# Shaping a minibinder for an Fe-S metabolism associated domain protein

The target, an Fe-S metabolism associated domain protein or one domain of it: MTIDERQEELISQFELVDDWMDRYQMIIDLGDQLEPVEDSEHTTENLIDGCQSRVWIIISPQEDGTLHLKADSDALITKGIAAMLLYCYNDQPAQAIVETPLYFIDRLGLQSHLSPTRSNGLQSMYETIRRRAQEFMSH

The starting design, an 88-residue minibinder: SLEEELEEVDEKIKELVEKLFENGLPAVGAEAAFPFIYYKRGEISAEKLRRLLTELFEENKDEVDPDIRDEFMEKVDEFIEVKEEIEQ

The predicted pose of the binder on its target:
């Protein structure tokens, strides 16, 4: 599936459910599906700058030109949001990540459910993934 | 039954989250909902849940209706008490 197809699937799953508590459970369930991050991967190099909570993003190029993504956070809602980002971008070509913006946050109305601190963290994660994808393409 | 009491308290907590939404505080509602859901799943302790919620409501004390905060914390304590009794 393309990045846009993954976004539409995510949106469709959320829109089947009217209740925000159930939607939060879906976000947490996505976080549970994240590949575990090893203690050795909780490094300063993997930390996202500009977040009050700790967010780690691990980005590994693969032989087929895709990027493998792992994420972790010590903040519960941030870990779930990271899982949504990874659902869209994981194992995608670096070019596709660079070319394809994520719009599901706005479409789902999630922005109003995020404090300014959480919103800044989400933006930092998103920008970091796309910046590192660009770097992998260039070098 | 204890299970019915748990469900009733759970529903009341959901209503309080919705009151936060109706008062224009959806981010506070979300920040309260997440640790409660994690606690229900057994992924954080009752003490961590109480600490996170206390910090949240203190950080937002100028915006959150004190009656909603007080009732929210009371219902969370009731939920914890009933859940611990079930799990014995």
């Amino acid at each position: 599936m393309t990045i846009d197809e993954r976004q539409e699937e995510l949106i469709s799953q959320f829109e089947l459910v009217d209740d925000w508590m159930d939607r939060y459970q879906m976000i947490i369930d996505l976080g549970d599906q994240l590949e575990p991050v090893e203690d050795s991967e909780h490094t300063t190099e993997n930390l996202i700058d500009g977040c009050q909570s700790r967010v780690w993003i691990i980005i590994s190029p693969q032989e087929d030109g895709t990027l493998h993504l792992k994420a972790d956070s010590d903040a519960l809602i941030t870990k779930g949001i990271a899982a949504m980002l990874l659902y869209c971008y994981n194992d995608q070509p670096a070019q596709a990540i660079v070319e394809t913006p994520l719009y599901f946050i706005d479409r789902l109305g999630l922005q109003s459910h995020l404090s300014p601190t959480r919103s800044n963290g989400l933006q930092s994660m998103y920008e970091t993934i796309r910046r590192r994808a660009q770097e992998f393409m260039s070098h | 039954s204890l299970e019915e009491e748990l469900e009733e308290v759970d529903e009341k907590i959901k209503e309080l989250v919705e009151k936060l939404f109706e008062n224009g505080l959806p981010a506070v509602g979300a920040e309260a909902a997440f640790p409660f859901i994690y606690y229900k799943r057994g992924e954080i302790s009752a003490e961590k849940l109480r600490r996170l919620l206390t910090e949240l409501f203190e950080e937002n004390k100028d915006e959150v209706d004190p009656d909603i905060r007080d009732e929210f914390m009371e219902k969370v304590d009731e939920f914890i008490e009933v859940k611990e009794e079930i799990e014995q």

The target's site has a hydrophobic band of Trp20, Met21, Tyr24, Ile28, Leu76 and Ile77, bordered by Asp19, Asp22, Asp29, Asp32 and the stretch from Ser112 to Arg118. The binder faces it with helix 1, including positions 14 to 21, and helix 2, including positions 26 to 41.

All structures and outcomes here are computed predictions, not measurements. Each round mutates the working design, the best so far, and is compared with it. Mutations carry forward only where stated.

## Round 1: K14I

Problem: Binder Lys14 forms a salt bridge with target Asp19 and rests against Met21. What does isoleucine do here?

Solution: It ranks far lower, and the model cannot place the binder reliably. Losing a positive charge beside an acidic patch is the likely cause.

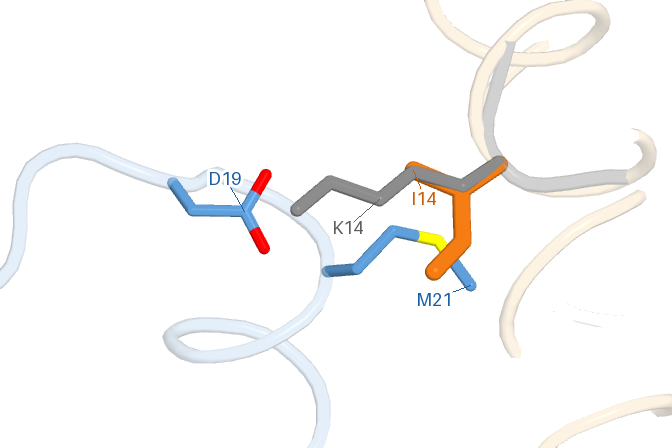
K14I overlaid on the earlier pose near target Asp19 and Met21, with the old side chain gray, the new one orange and target residues blue. Only one of the repeated predictions is pictured each time, with dashes for its possible hydrogen bonds; only those that persist from model to model count as bonds in the text.

## Round 2: A30D

Problem: Binder Ala30 lies against target Tyr24 and His113. How does aspartate fare?

Solution: It is expected to hurt. Asp30 pairs with target Arg118 and hydrogen-bonds to the Ser115 backbone, but binder Pro26 leaves target Ser112 and His113. The larger, charged group may be costly to bury.

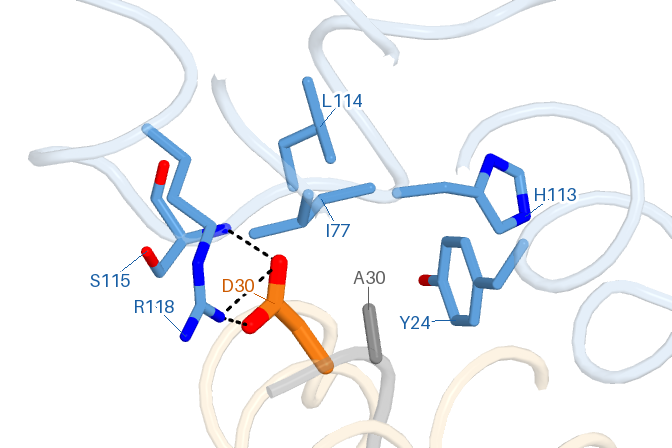
A30D with target Tyr24, His113, Ser115 and Arg118.

## Round 3: E31Q

Problem: Binder Glu31 forms a salt bridge with target Arg118. What follows from a neutral glutamine?

Solution: The predicted effect is strongly negative. Gln31 touches target Ser115 but loses Arg118. Since size hardly changes, charge is probably what matters.

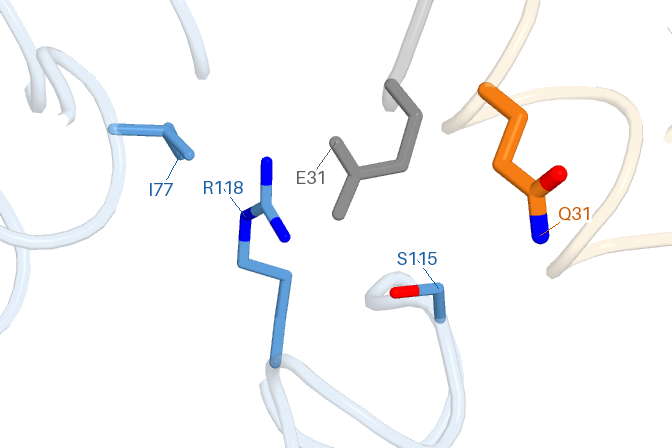
E31Q with target Ser115 and Arg118.

## Round 4: Y38H

Problem: Binder Tyr38 covers target Ile28 and Leu76. How does histidine compare?

Solution: By the model, this variant is far less likely to bind, and its placement is uncertain. A smaller, more polar ring presumably covers these hydrophobic residues poorly.

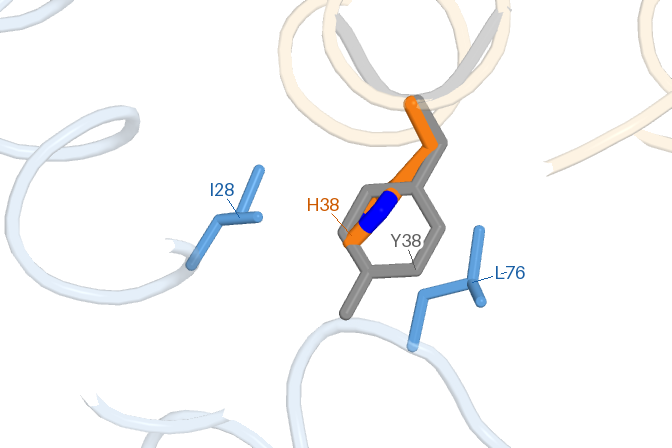
Y38H overlaid on the earlier pose, with target Ile28 and Leu76.

## Round 5: F34L

Problem: Binder Phe34 sits among target Tyr24, Ile27, Ile28 and Ile77. What happens with leucine?

Solution: It ranks higher and joins the working design. Leu34 touches target Tyr24, Ile77 and Arg118, while binder Glu31 gains a hydrogen bond to target Ser115, and binder Lys14 shifts its salt bridge to target Asp22. A smaller hydrophobe may let helix 2 settle better.

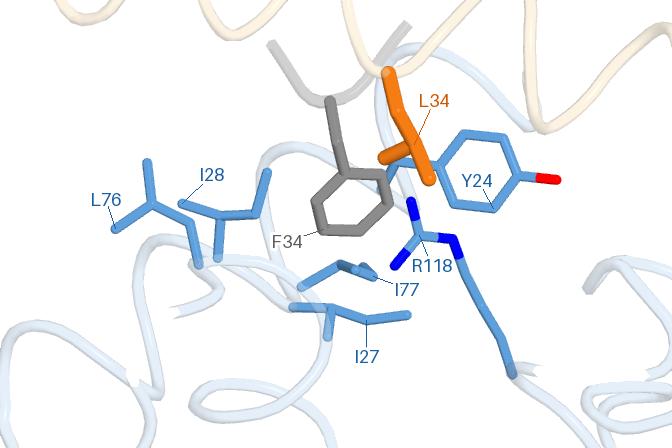
F34L with target Tyr24, Ile28, Ile77 and Arg118.

## Round 6: I37V+R41N

Problem: Binder Ile37 contacts target Met21 and Tyr24, while binder Arg41 touches target Ile28 and pairs with Asp29 and Asp32. What if both are shortened?

Solution: The pair is expected to hurt greatly, and no dependable complex emerges. Lost packing, lost salt bridges or both could be responsible.

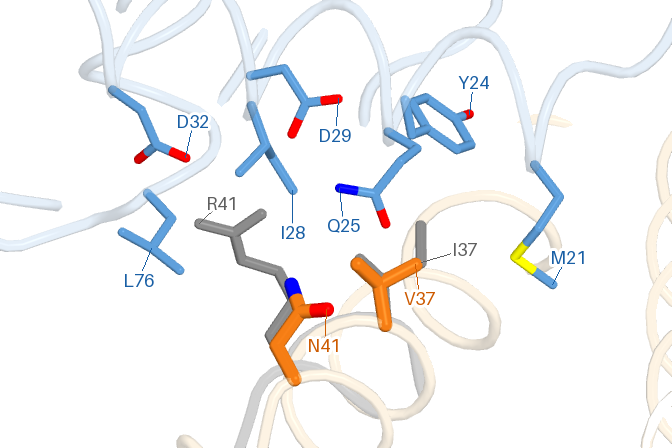
I37V+R41N overlaid on the earlier pose, with target Met21, Tyr24, Asp29 and Asp32.

## Round 7: D10N+A30S

Problem: Binder Asp10, in helix 1, has no steady target contact, and Ala30 now only grazes target Tyr24 and His113 to Ser115. What do asparagine and serine bring?

Solution: The predicted effect is positive, and both carry forward. Ser30 meets target Tyr24 and hydrogen-bonds to the Ser115 backbone, while binder Asn10 remains unengaged. A small hydroxyl seems to suit the space, though neither mutation is tested alone.

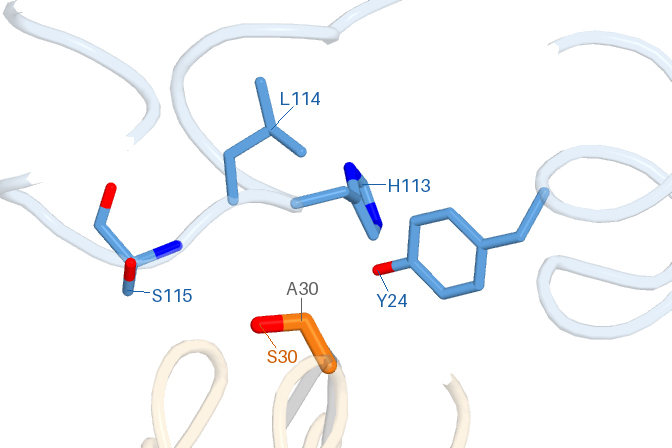
A30S with target Tyr24 and Ser115.

## Round 8: E18Q+S30Q+E31D+I37V

Problem: Binder Glu18 and Ser30 hydrogen-bond to the target backbone at Trp20 and Ser115, respectively. Binder Glu31 engages target Ser115 and Arg118, and Ile37 covers target Met21 and Tyr24. How do four replacements fare?

Solution: They rank lower. Gln30 adds hydrogen bonds and Asp31 keeps the salt bridge, but Gln18 disengages and Val37 moves to target Gln25. These losses may outweigh the gains, with no single mutation clearly responsible.

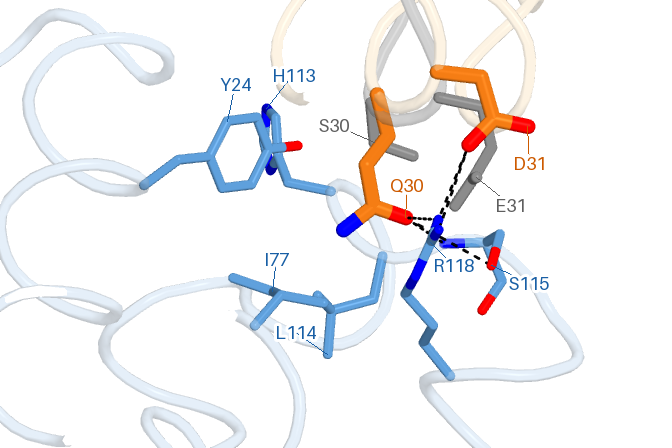
S30Q+E31D with target Tyr24, Ser115 and Arg118.

## Round 9: F21I

Problem: Binder Phe21 nestles among target Trp20, Tyr24 and His113. What does isoleucine change?

Solution: The model makes binding less likely. Ile21 keeps target Trp20 and His113 but loses Tyr24, and binder Ser30 loses its backbone partner. The branched side chain probably lacks reach.

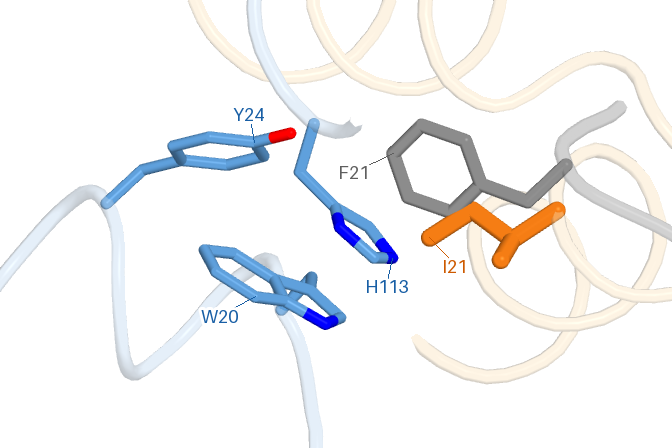
F21I with target Trp20, Tyr24 and His113.

## Round 10: L34T

Problem: Binder Leu34 touches target Tyr24, Ile77 and Arg118. What about the smaller, polar threonine?

Solution: The predicted effect is negative. Thr34 hydrogen-bonds to target Arg118, but both it and binder Ser30 lose target Tyr24. A medium-sized hydrophobe appears to fit best.

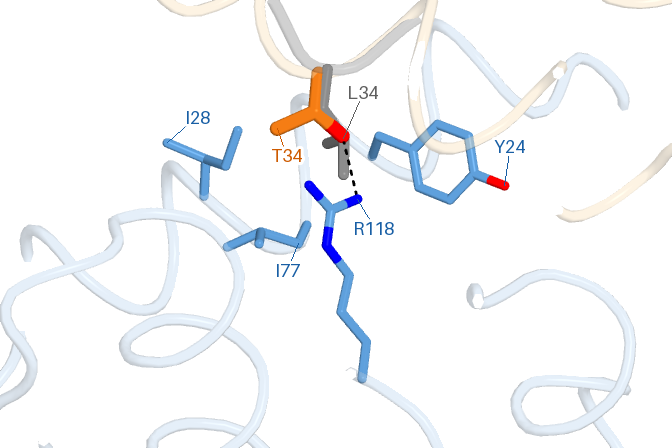
L34T with target Tyr24, Ile77 and Arg118.

## Round 11: F21Y

Problem: Binder Phe21 contacts the rings of target Trp20, Tyr24 and His113. What does adding a hydroxyl do?

Solution: It is expected to hurt. Tyr21 trades packing against target Tyr24 for a hydrogen bond to it, again suggesting that nonpolar contact matters here.

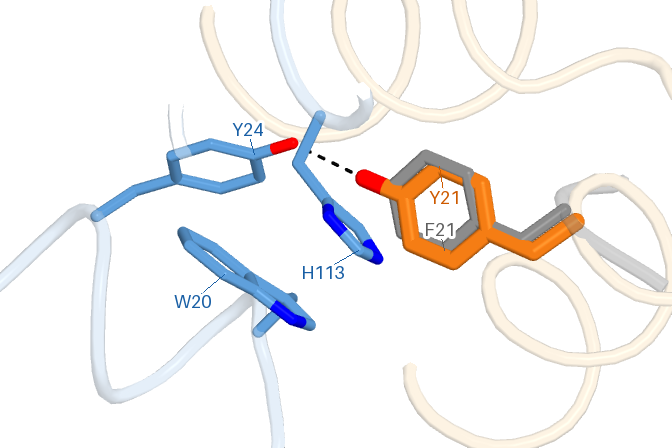
F21Y with target Trp20, Tyr24 and His113.

## Round 12: R41N

Problem: Binder Arg41 touches target Ile28 and pairs with Asp29 and Asp32. How does asparagine fare alone?

Solution: It ranks about the same and is not kept. Asn41 exchanges both salt bridges for a hydrogen bond to target Gln25, so they seem dispensable. This points toward I37V, or the combination, in round 6, although the working design has since changed.

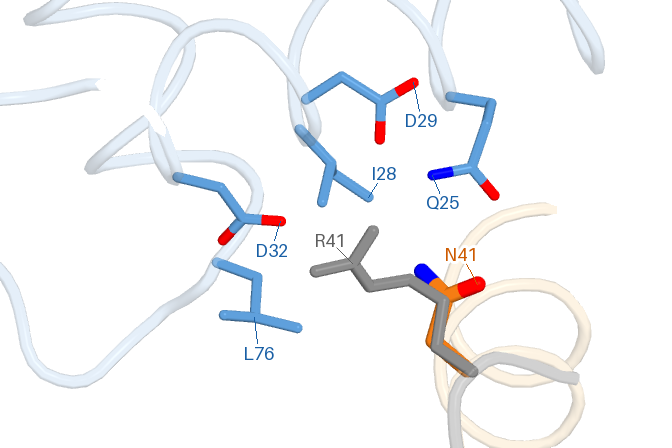
R41N with target Gln25, Asp29 and Asp32.

## Round 13: K14R+E31L+A33V+L34T

Problem: Binder Lys14 and Glu31 pair with target Asp22 and Arg118, respectively, while binder Ala33 and Leu34 both touch target Tyr24. What comes of replacing all four?

Solution: The variant ranks far lower, without a trustworthy binding geometry. Removing the charge at 31 and introducing Thr34 each ranked lower before, so both plausibly contribute.

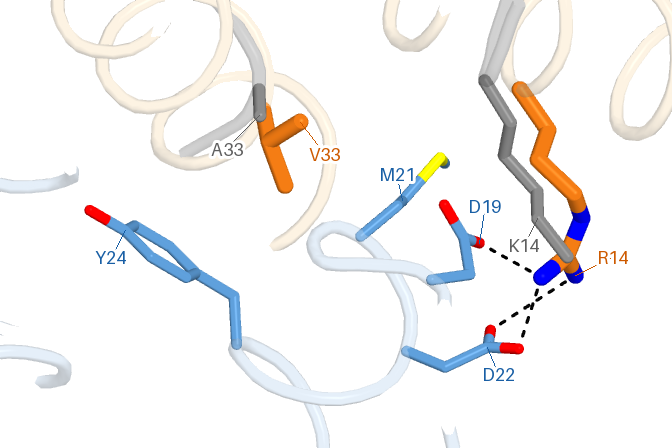
K14R+A33V with target Asp19, Met21, Asp22 and Tyr24.

## Round 14: E31D

Problem: Binder Glu31 hydrogen-bonds to target Ser115 and pairs with Arg118. What does a shorter acid do?

Solution: The predicted effect is roughly neutral, and Glu31 stays. Asp31 loses target Ser115 but retains the salt bridge, suggesting that charge matters more than length.

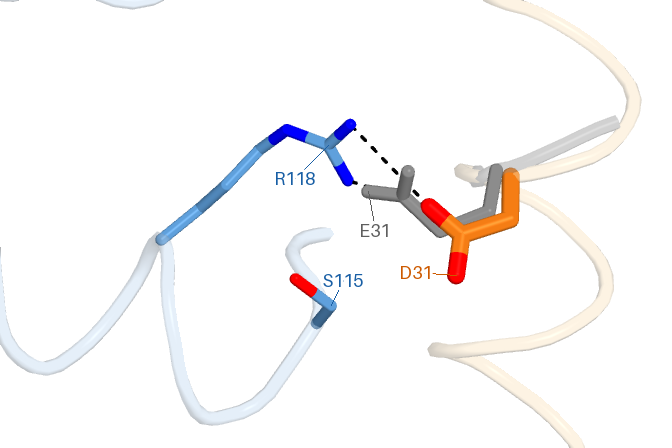
E31D with target Ser115 and Arg118.

## Round 15: A33L

Problem: Binder Ala33 lies against target Met21 and Tyr24. How does a larger hydrophobe compare?

Solution: It ranks lower. Leu33 keeps both partners, but binder Phe21 loses target Tyr24, and binder Tyr38 loses target Ile28. The extra bulk may wedge the surfaces apart.

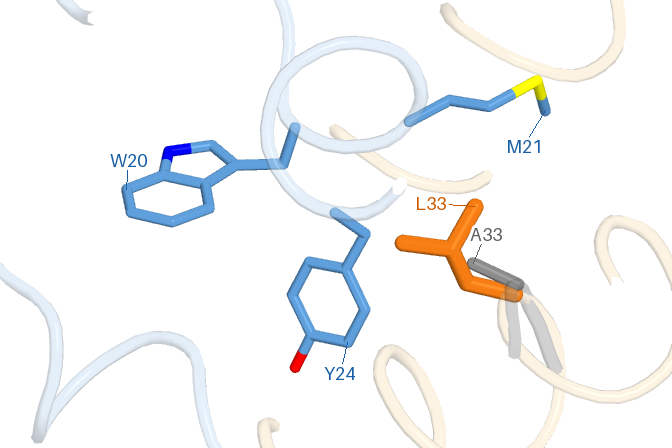
A33L with target Trp20, Met21 and Tyr24.

## Round 16: I13Q+K14H+A27K+E31R

Problem: On the binder, Ile13 brushes target Met21, Lys14 pairs with target Asp22, Ala27 touches target Ser115, and Glu31 pairs with target Arg118. What do these four mutations do?

Solution: They are expected to hurt badly, leaving the binder's position unresolved. Repulsion between Arg31 and target Arg118 is one plausible cause among several.

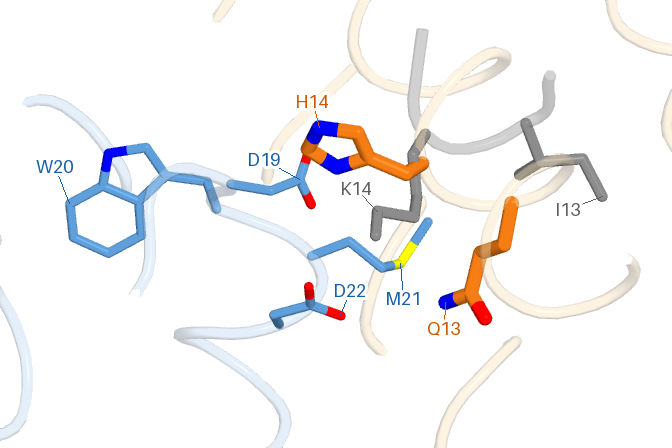
I13Q+K14H overlaid on the earlier pose, with target Asp19, Met21 and Asp22.

## Round 17: I37Y+R41K

Problem: Binder Ile37 covers target Met21 and Tyr24, and binder Arg41 pairs with target Asp29 and Asp32. How do tyrosine and lysine fare?

Solution: Binding is far less likely by the model, which finds no convincing arrangement. Because position 41 tolerates asparagine, crowding by Tyr37 is the likelier, though unproven, explanation.

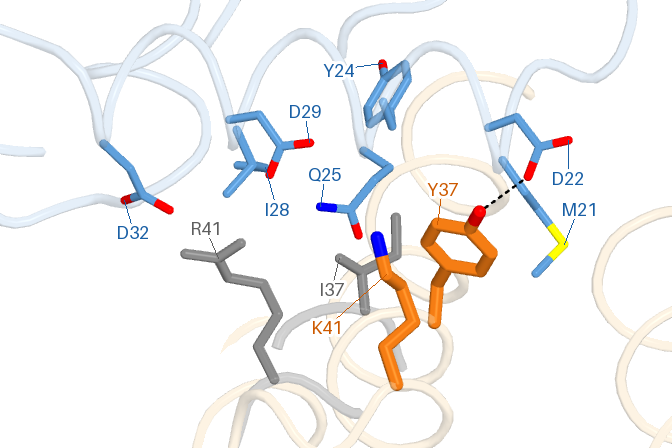
I37Y+R41K with target Met21, Tyr24, Asp29 and Asp32.

## Round 18: F21M+A27S+P35A+L52K

Problem: Binder Phe21 contacts target Trp20, Tyr24 and His113, and binder Ala27 touches target Ser115. Binder Pro35 in helix 2 and Leu52 in helix 3 make no lasting target contact. What is the combined effect?

Solution: The set is expected to help, and all four are kept. Binder Met21 retains all three partners, Ser27 skims target Ser115 and Pro116, and Ala35 and Lys52 stay unengaged. Binder Tyr38 gains a hydrogen bond to the target's Leu76 backbone, while Ser30 loses its own to target Ser115. Flexible methionine may fit well, and removing proline may steady helix 2, but their contributions cannot be separated.

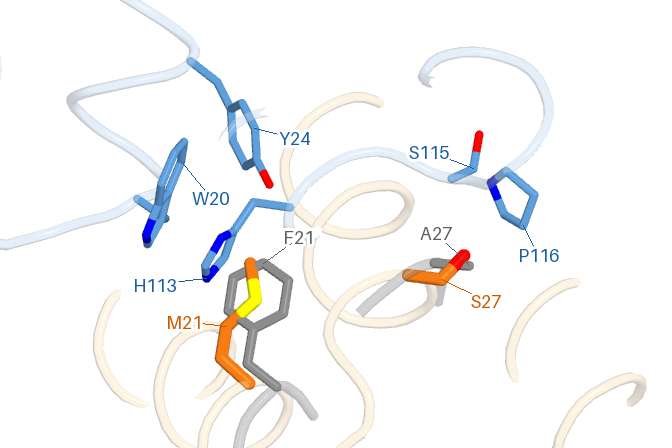
F21M+A27S with target Trp20, Tyr24, His113, Ser115 and Pro116.

## Round 19: K14E+E31R+L34F+Y38Q

Problem: Binder Lys14 and Glu31 pair with target Asp22 and Arg118, while binder Leu34 and Tyr38 cover target Tyr24, Ile28, Leu76 and Ile77. What follows from reversing both charges and changing both packing residues?

Solution: The predicted effect is strongly negative, with no reliable complex. Both reversals would put like charges together, and earlier rounds suggest that the other two mutations add to the cost.

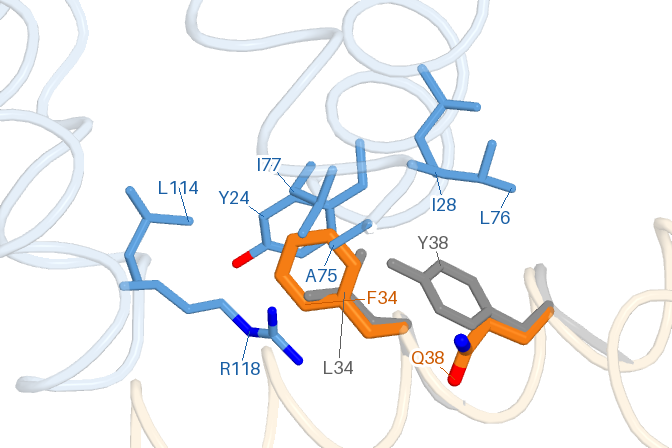
L34F+Y38Q overlaid on the earlier pose, with target Tyr24, Ile28, Leu76 and Ile77.

## The final design

The best design comes from round 18 and carries D10N+F21M+A27S+A30S+F34L+P35A+L52K. It ranks far higher than the start, with a confidently predicted interface.

Its sequence: SLEEELEEVNEKIKELVEKLMENGLPSVGSEAALAFIYYKRGEISAEKLRRKLTELFEENKDEVDPDIRDEFMEKVDEFIEVKEEIEQ

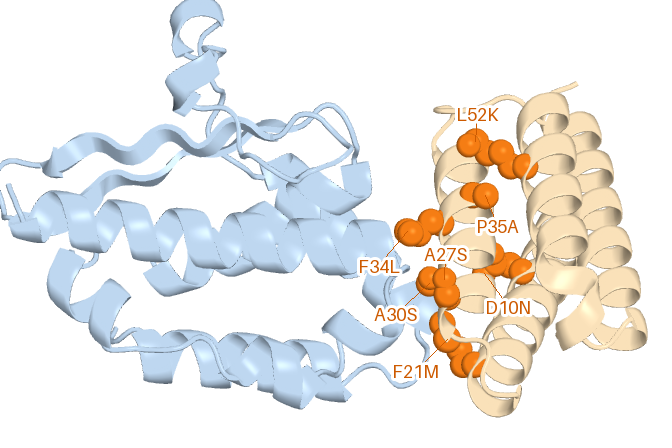
The final complex, with the target pale blue, the binder pale orange and side chains that differ from the start as orange spheres.

## What this target wants

The predictions favor closely fitted hydrophobic contact around target Met21 and Tyr24. On the binder, that means methionine or phenylalanine at 21, a small alanine at 33, leucine at 34 and probably isoleucine at 37. Binder Tyr38 extends the cover to target Ile28 and Leu76, and position 30 suits a small residue such as serine.

They also favor two binder charges: lysine at 14, beside target Asp19 and Asp22, and either acid at 31, facing target Arg118. The salt bridges from binder position 41 appear optional. The model disfavors removing the charges at 14 and 31, adding bulk at 30 or 33, and trading packing against target Tyr24 for a new hydrogen bond.